# Side-chain replacements in a nanobody against a cystatin domain-containing protein

The target was a cystatin domain-containing protein from Lepisosteidae.

Target sequence: APEPISTSDPGARHAADFAMQVHNELSKNEYAFRIIRIESASFEMFPPSRVEYFLTAEVGRTVCRNEQGLNPSGCALQSGADAKTVVCRFVVLAVPNSSVPSHLLEDQCQ

Starting nanobody, numbered sequentially rather than by an antibody scheme: QVQLQESGGGLVQPGGSLRLSCAASGTISKNRVLGWYRQAPGKERELVASIARYGIPFYAESVEGRFTISRDNVKNTLYLQMNSLKPEDTAMYYCRDYTGGSWGQGTQVTVSS

Structure prediction before any mutation:
């Protein structure tokens, strides 16, 4: 079973950022979303080197247009009447300390 | 609640082929992505193959080129085609539902002369 880890864990943070980027790249949203905060994180190890991260995160629509390659972490959130936040569940397969690409297994928002 | 049932395991000679199936009851189309894992006696369970919701497959290095994962959304079934089987592929093979973290009961694959 997955084990809880700190939402500040560098691996969990990296996995969340990866999931957010893939979500934006595949979505047709006009504006990019970014992680507001990771609500919960857990992980499960699969030898020899694979980790699955299970993440619940609050994400928000930013003022930056959703363009290929955008890093939304520096974008201001839309506010006031335009504010939009949702909760997303992400599952990310990672191979830490490796050039092997991560794989977004699940992307389920609100 | 999704219930998973694997099938298609058996005894096969080296170089042979098997096709594993994972059928889900109820709501597999609501439960996103499934993957195939295996566990040999005395070893930890390892990922064999997965297919993301967007259709891009991932394979463990040890099986790449020999195994093919696919899904049939009409039948709510995940498949693993295993070709060029080797003795080191001997293991109990499990289907996993990522949403609930559930596992099937497994199907045994044995590759032996």
């Amino acid at each position: 079973a997955p084990e809880p880890i700190s939402t500040s864990d560098p691996g969990a943070r990296h996995a969340a950022d990866f999931a957010m980027q893939v979500h934006n790249e595949l979505s047709k949203n006009e504006y990019a979303f970014r992680i507001i905060r990771i609500e919960s994180a857990s992980f499960e190890m699969f030898p020899p080197s694979r980790v699955e991260y299970f993440l619940t995160a609050e994400v928000g629509r930013t003022v930056c247009r959703n363009e290929q390659g955008l890093n939304p972490s520096g974008c201001a959130l839309q506010s006031g009447a335009d504010a939009k936040t949702v909760v997303c569940r992400f599952v990310v397969l990672a191979v830490p300390n490796s050039s092997v690409p991560s794989h977004l297994l699940e992307d389920q928002c609100q | 609640q999704v219930q998973l049932q694997e099938s298609g395991g058996g005894l096969v000679q080296p170089g042979g082929s098997l096709r594993l199936s994972c059928a889900a009851s109820g709501t597999i189309s609501k439960n996103r992505v499934l993957g195939w894992y295996r566990q040999a006696p005395g070893k930890e369970r390892e990922l064999v193959a997965s297919i993301a919701r967007y259709g891009i497959p991932f394979y463990a290095e040890s099986v790449e080129g020999r195994f093919t994962i696919s899904r049939d959304n009409v039948k709510n079934t995940l498949y693993l085609q295993m070709n060029s089987l080797k003795p080191e592929d001997t293991a109990m093979y499990y289907c996993r539902d990522y949403t609930g973290g559930s596992w099937g009961q497994g199907t045994q694959v044995t590759v032996s002369s």

All structures and outcomes described here were computed, and none was confirmed by experiment.

1. For binding to the target, I28→L and N31→F in CDR1, together with P57→I in CDR2, were predicted to be detrimental. Neither the starting nanobody nor this more hydrophobic variant could be placed reliably on the target, so no contacts explained the difference. The starting design remained the parent.

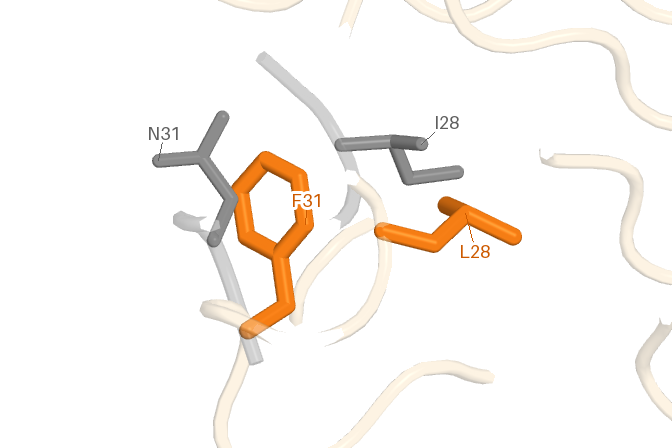
N31→F and I28→L with the old binder laid onto the new pose, old side chains in gray and new in orange; target residues, blue in close-ups, are too distant to be drawn here. Here and below, any dashes link polar atoms that lie close in one sampled model; the text counts only contacts that most of the models share.

2. With V33→G in CDR1, affinity was expected to increase. The nanobody now took up a well-defined pose, in which the G33 backbone hydrogen-bonded to target E106. Removing the branched valine probably let the main chain come close to that target strand. This variant became the parent.

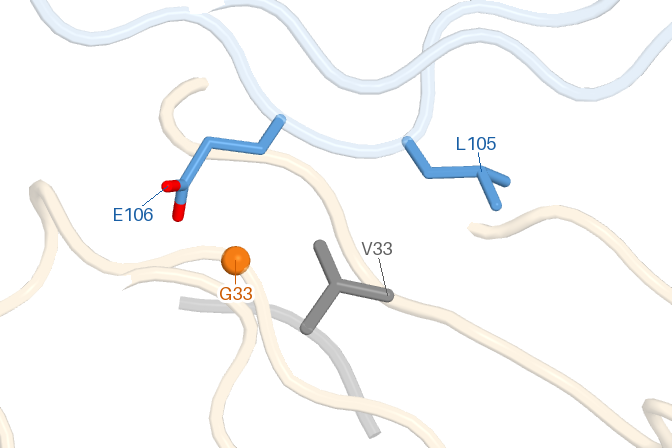
V33→G beside target L105 and E106.

3. When F58→Y in CDR2 was introduced with R96→L and Y98→G in CDR3, the predicted verdict was severe impairment. In the parent, F58 lay against target L93, H103 and L105, R96 formed salt bridges with target E44 and E52, and Y98 covered target V91, L105 and E106. The variant had no dependable pose. Losing both a charge and an aromatic ring was a plausible cause, though the three replacements could not be separated.

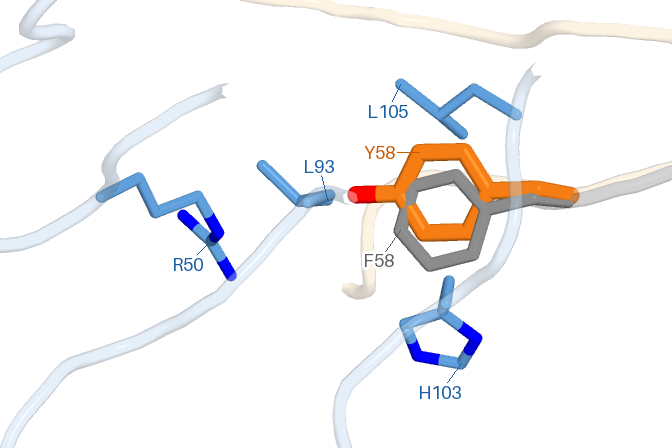
F58→Y, laid onto the parent's pose, with target R50, L93, H103 and L105.

4. The combination of G33→D, Y54→D and Y98→F, one in each CDR, was modelled as highly detrimental to binding. The parent had G33 bonded to target E106, Y54 resting on target L26, and Y98 on the patch around target V91, whereas the variant could not be positioned with confidence. Two new carboxylates may have been unwelcome near target E106 and D107, but no single replacement could be blamed from this result.

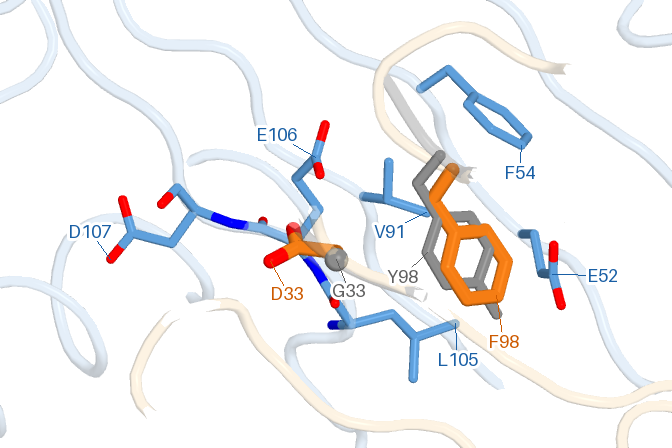
Y98→F and G33→D, laid onto the parent's pose, with target E52, F54, V91, L105, E106 and D107.

5. With F58→A alone, predicted affinity decreased. The phenyl ring had spanned target L93, H103 and L105, while alanine only grazed H103. Binder framework residue L47 picked up a contact with target L93, but apparently this could not make up for the ring's coverage of a largely nonpolar surface.

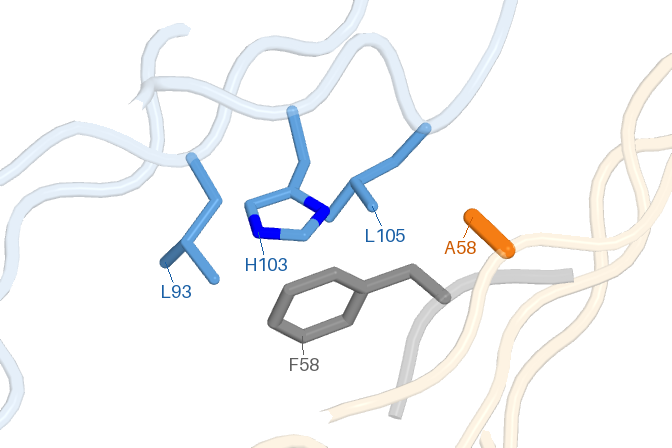
F58→A facing target L93, H103 and L105.

6. For Y98→P, the computed verdict on binding was a large impairment. Tyrosine had lain across target V91, L105 and E106, and with proline no reliable pose emerged. Proline removes the aromatic ring and also restricts the backbone, and either could have unsettled CDR3.

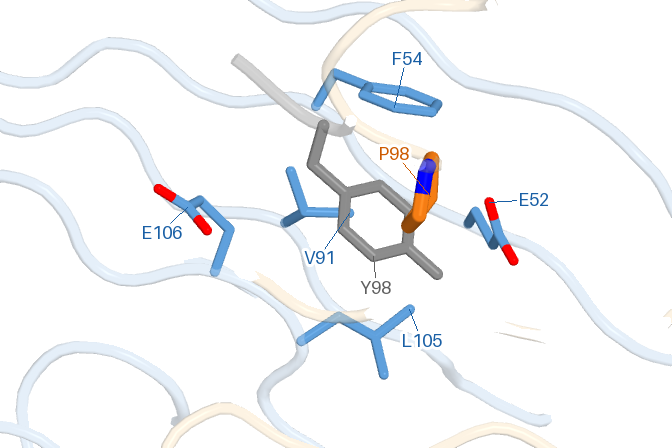
Y98→P with target E52, F54, V91, L105 and E106.

7. Y98→L was predicted to be detrimental to binding, though less so than proline. The pose again became uncertain, leaving no new contacts to compare. Hydrophobicity alone therefore seemed insufficient over target V91 and L105, where the reach and flat face of tyrosine may have mattered.

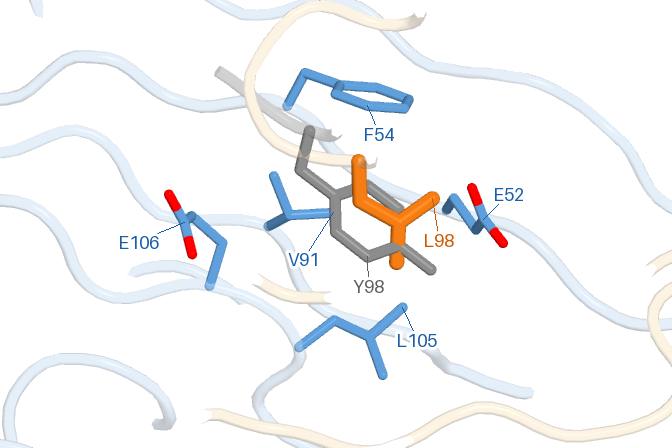
Y98→L with target E52, F54, V91, L105 and E106.

8. With N31→L in CDR1 and R53→K and Y54→H in CDR2, affinity was expected to rise sharply. Binder R53 had simply leaned on target D107, whereas K53 formed a salt bridge with it, a hydrogen bond to its backbone, and a main-chain hydrogen bond with target L105. H54 kept tyrosine's contact with the target helix at L26 and added a hydrogen bond to D107. L31 only brushed target Q108, much as asparagine had brushed E106 through Q108. Elsewhere, binder L47 and F58 gained contacts with target L93 and R50 respectively, and binder I56 left target L26. The polar network around D107 was the likeliest source of the gain, although no replacement was isolated. All three were carried into the new parent.

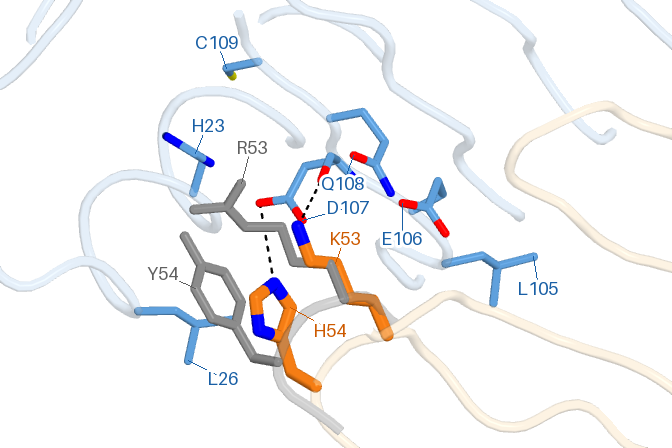
R53→K and Y54→H with target H23, L26 and L105 through C109.

9. Once R32→Q was introduced in CDR1, the predicted verdict was severe impairment. Arginine had hardly reached target E106, while glutamine settled against E106 and Q108, and binder T99 gained a backbone hydrogen bond to E106. However, binder K53 lost its salt bridge and its hydrogen bond to target D107, and H54 came away from target L26. The arginine may have acted indirectly, supporting CDR2 or supplying positive charge near an acidic strand.

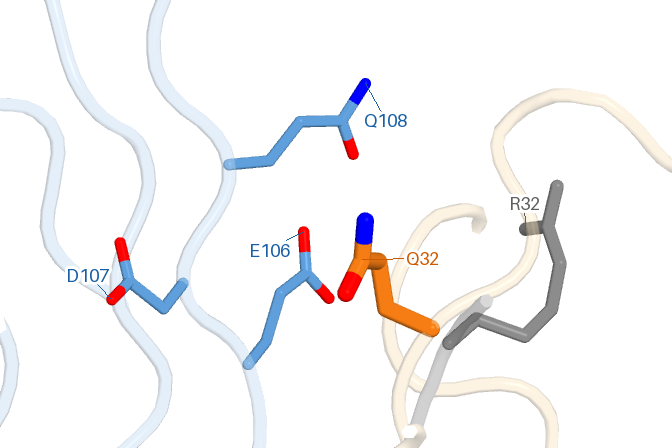
R32→Q beside target E106, D107 and Q108.

10. For binding, the CDR3 set Y98→F, T99→N and G100→A was computed to be strongly detrimental. F98 still covered target V91 and L105 but lacked the backbone hydrogen bond to target R89 that Y98 made in this parent. N99 bonded to target Q108 in place of E106, and A100 lost glycine's faint contact with R89. The binder also lost the K53 salt bridge and H54 hydrogen bond to target D107, and the L47 contact with target L93. These modest changes seemed jointly to disturb the interface well beyond CDR3.

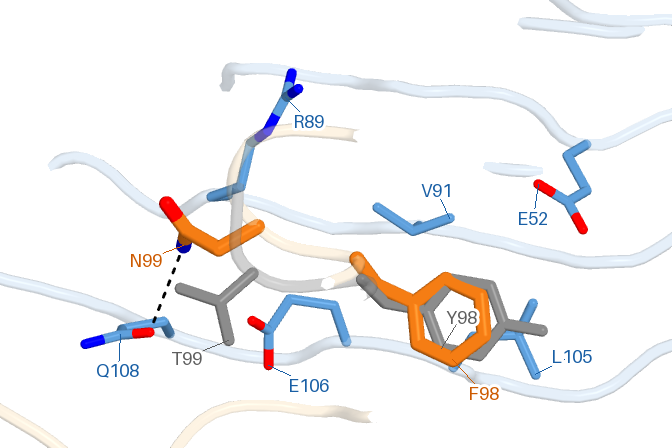
Y98→F and T99→N with target E52, R89, V91, L105, E106 and Q108.

11. With the reversions K53→R and H54→Y, plus G100→T, modelled affinity fell. Y54 engaged both target L26 and D107, but R53 kept only the hydrogen bond to the D107 backbone, giving up the salt bridge and the main-chain bond to target L105. T100 found no lasting contact, and binder F58 parted from target R50. This was consistent with a preference for the lysine and histidine pair, although the loss of G100 could also have contributed.

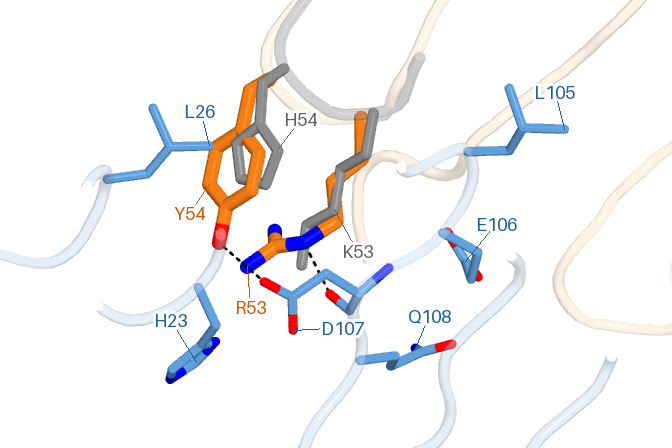
K53→R and H54→Y with target H23, L26 and L105 through Q108.

12. For A52→S in CDR2, the predicted verdict was improvement. Alanine had sat against target L105, whereas serine only skimmed L104 and L105, so local contacts did not explain the gain. Around it, binder H54 closed onto target D107, I56 returned to target L26, and T99 gained a backbone hydrogen bond to target E106, while K53 lost its salt bridge. A small reseating of the loops probably outweighed that loss. This variant became the parent.

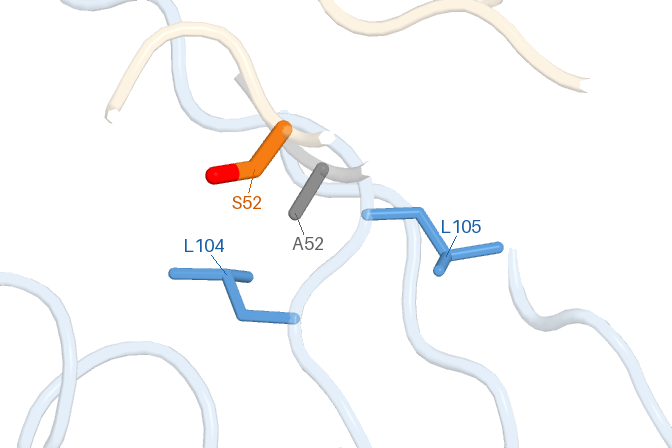
A52→S next to target L104 and L105.

13. T99→Y in CDR3 was predicted to be roughly neutral for binding. Threonine had made two hydrogen bonds to target E106. Tyrosine instead lay against target R89 and Q108 with a backbone hydrogen bond to R89, and binder K30 also settled on Q108. The exchange of polar contacts for packing appeared even, and the parent kept T99.

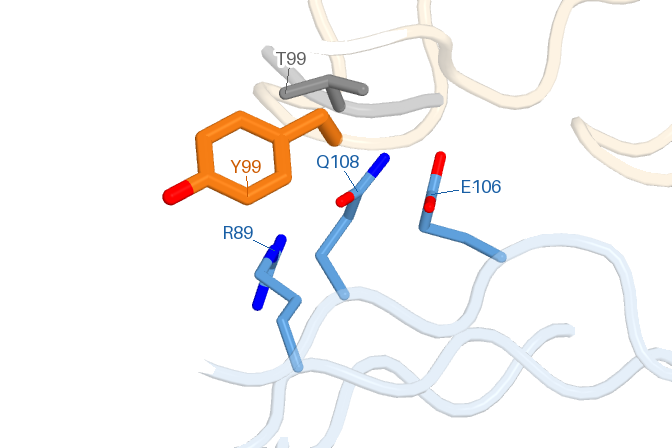
T99→Y among target R89, E106 and Q108.

14. With K30→R in CDR1, affinity was expected to stay about the same. Lysine had only just reached target Q108 and C109, while arginine lay along Q108 and hydrogen-bonded to it. A bond at the rim of the site, competing with water, was perhaps worth little. K30 was retained.

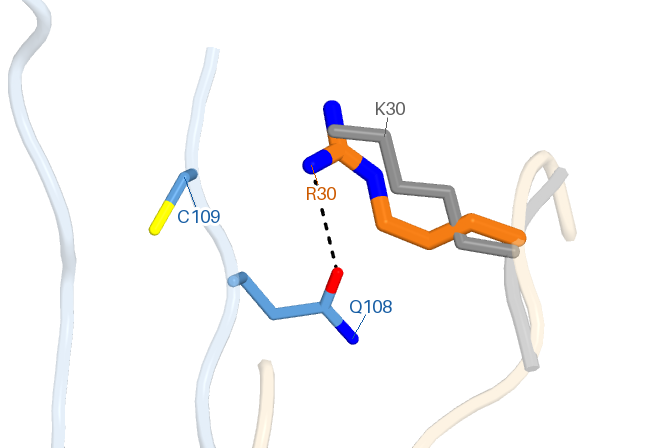
K30→R near target Q108 and C109.

15. When Y98→W was introduced, the computed verdict was a large impairment. Tryptophan kept the contacts with target V91 and L105, reached target F54 and hydrogen-bonded to target E52, but no longer met E106. Binder T99 lost its backbone bond to E106, and binder W103 came off target F46. The larger ring seemed to make its own contacts at the expense of its neighbours.

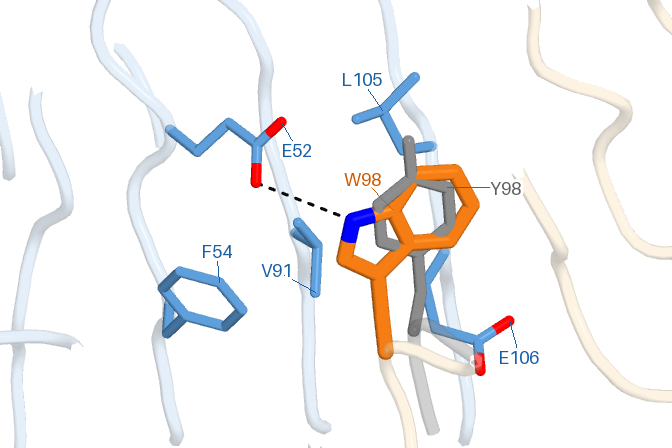
Y98→W with target E52, F54, V91, L105 and E106.

16. For binding to the target, L31→F in CDR1 was modelled as detrimental. Both residues made the same backbone hydrogen bond to target Q108, so the contacts offered no explanation. The parent kept leucine.

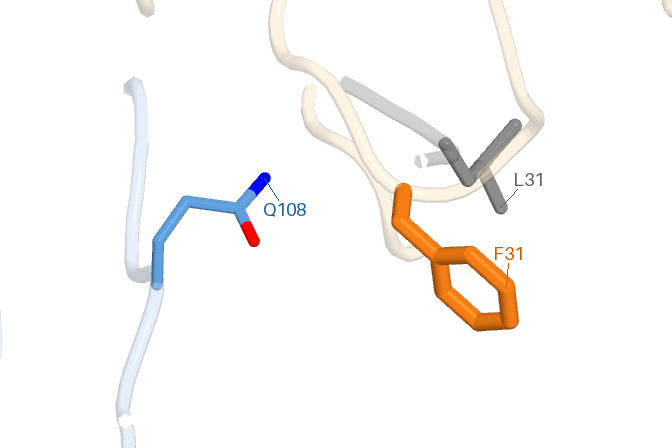
L31→F beside target Q108.

17. With G33→D on its own, predicted affinity dropped steeply. Glycine had bonded through its backbone to target E106, and aspartate left the nanobody without a reliable pose, as valine had at the start. Both results suggested that there was little room for a side chain, and aspartate probably added repulsion from target E106 and D107.

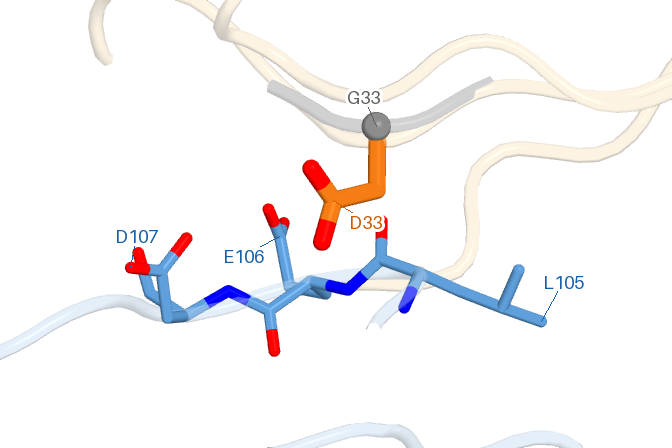
G33→D, laid onto the parent's pose, with target L105, E106 and D107.

18. For R96→Q, the predicted verdict was severe impairment. Arginine had bridged target E44 and E52 while resting on target F54, and the glutamine variant could not be placed with any certainty. A shorter, neutral amide cannot form those salt bridges, which pointed to this charge pairing as an anchor of the complex.

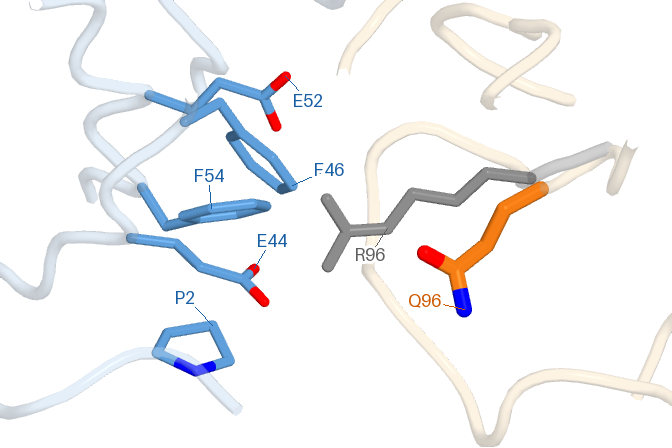
R96→Q, laid onto the parent's pose, with target P2, E44, F46, E52 and F54.

19. R96→K was computed to be detrimental to binding, though less so than glutamine. Lysine preserved both salt bridges but lost the contact with target F54. Binder Y37 no longer packed against target E52, L31 lost its bond to target Q108, and I56 left target L26. Renewed contacts from binder S52 and K53 to target L105, and the restored K53 salt bridge, did not compensate. Positive charge seemed sufficient to hold the pose, with the flat guanidinium group giving the better fit.

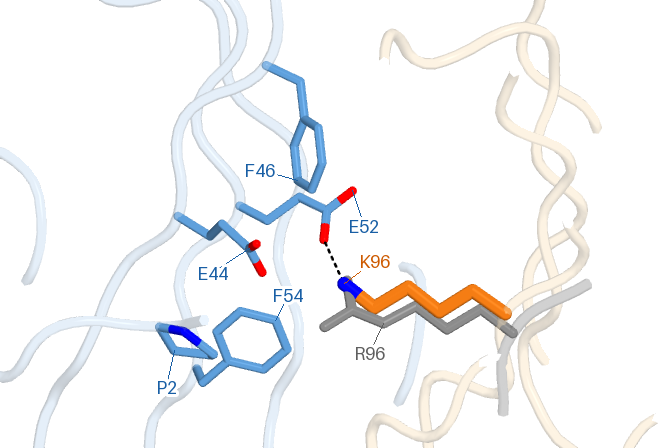
R96→K with target P2, E44, F46, E52 and F54.

The best design overall was variant 12, which carried N31→L, V33→G, A52→S, R53→K and Y54→H. It had a confidently modelled interface and was predicted to bind far better than the starting nanobody.

Final sequence: QVQLQESGGGLVQPGGSLRLSCAASGTISKLRGLGWYRQAPGKERELVASISKHGIPFYAESVEGRFTISRDNVKNTLYLQMNSLKPEDTAMYYCRDYTGGSWGQGTQVTVSS

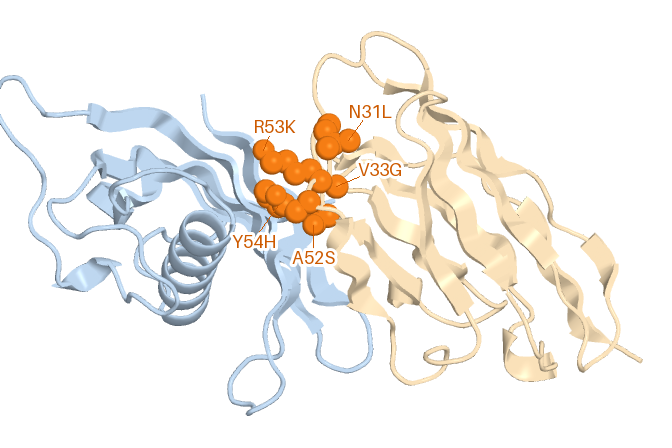
The whole final complex, with the target in pale blue, the binder in pale orange, and side chains that differ from the start as orange spheres.

The predictions favored a binder that lay close along the target strand from L105 to Q108. On the binder, that meant glycine at 33, backbone hydrogen bonds from positions 31, 33 and 99, serine rather than alanine at 52, and the pair K53 and H54 offering hydrogen bonds to target D107. They also favored arginine at 96 between target E44 and E52, tyrosine at 98 over target V91 and L105, and phenylalanine at 58 over target L93 and H103. Binder H54 and I56 covered target L26, while framework residues Y37, E44, E46, L47 and W103, which were never varied, added packing around target F46, P47 and L93.

Binder positions 30 and 99 accepted arginine and tyrosine respectively without clear gain. The predictions disfavored valine or aspartate at 33, glutamine for arginine at 32 or 96, lysine at 96, alanine at 58, phenylalanine at 31, and proline, leucine or tryptophan at 98. They gave no reward for extra contacts at one residue when those came at the cost of several established ones elsewhere.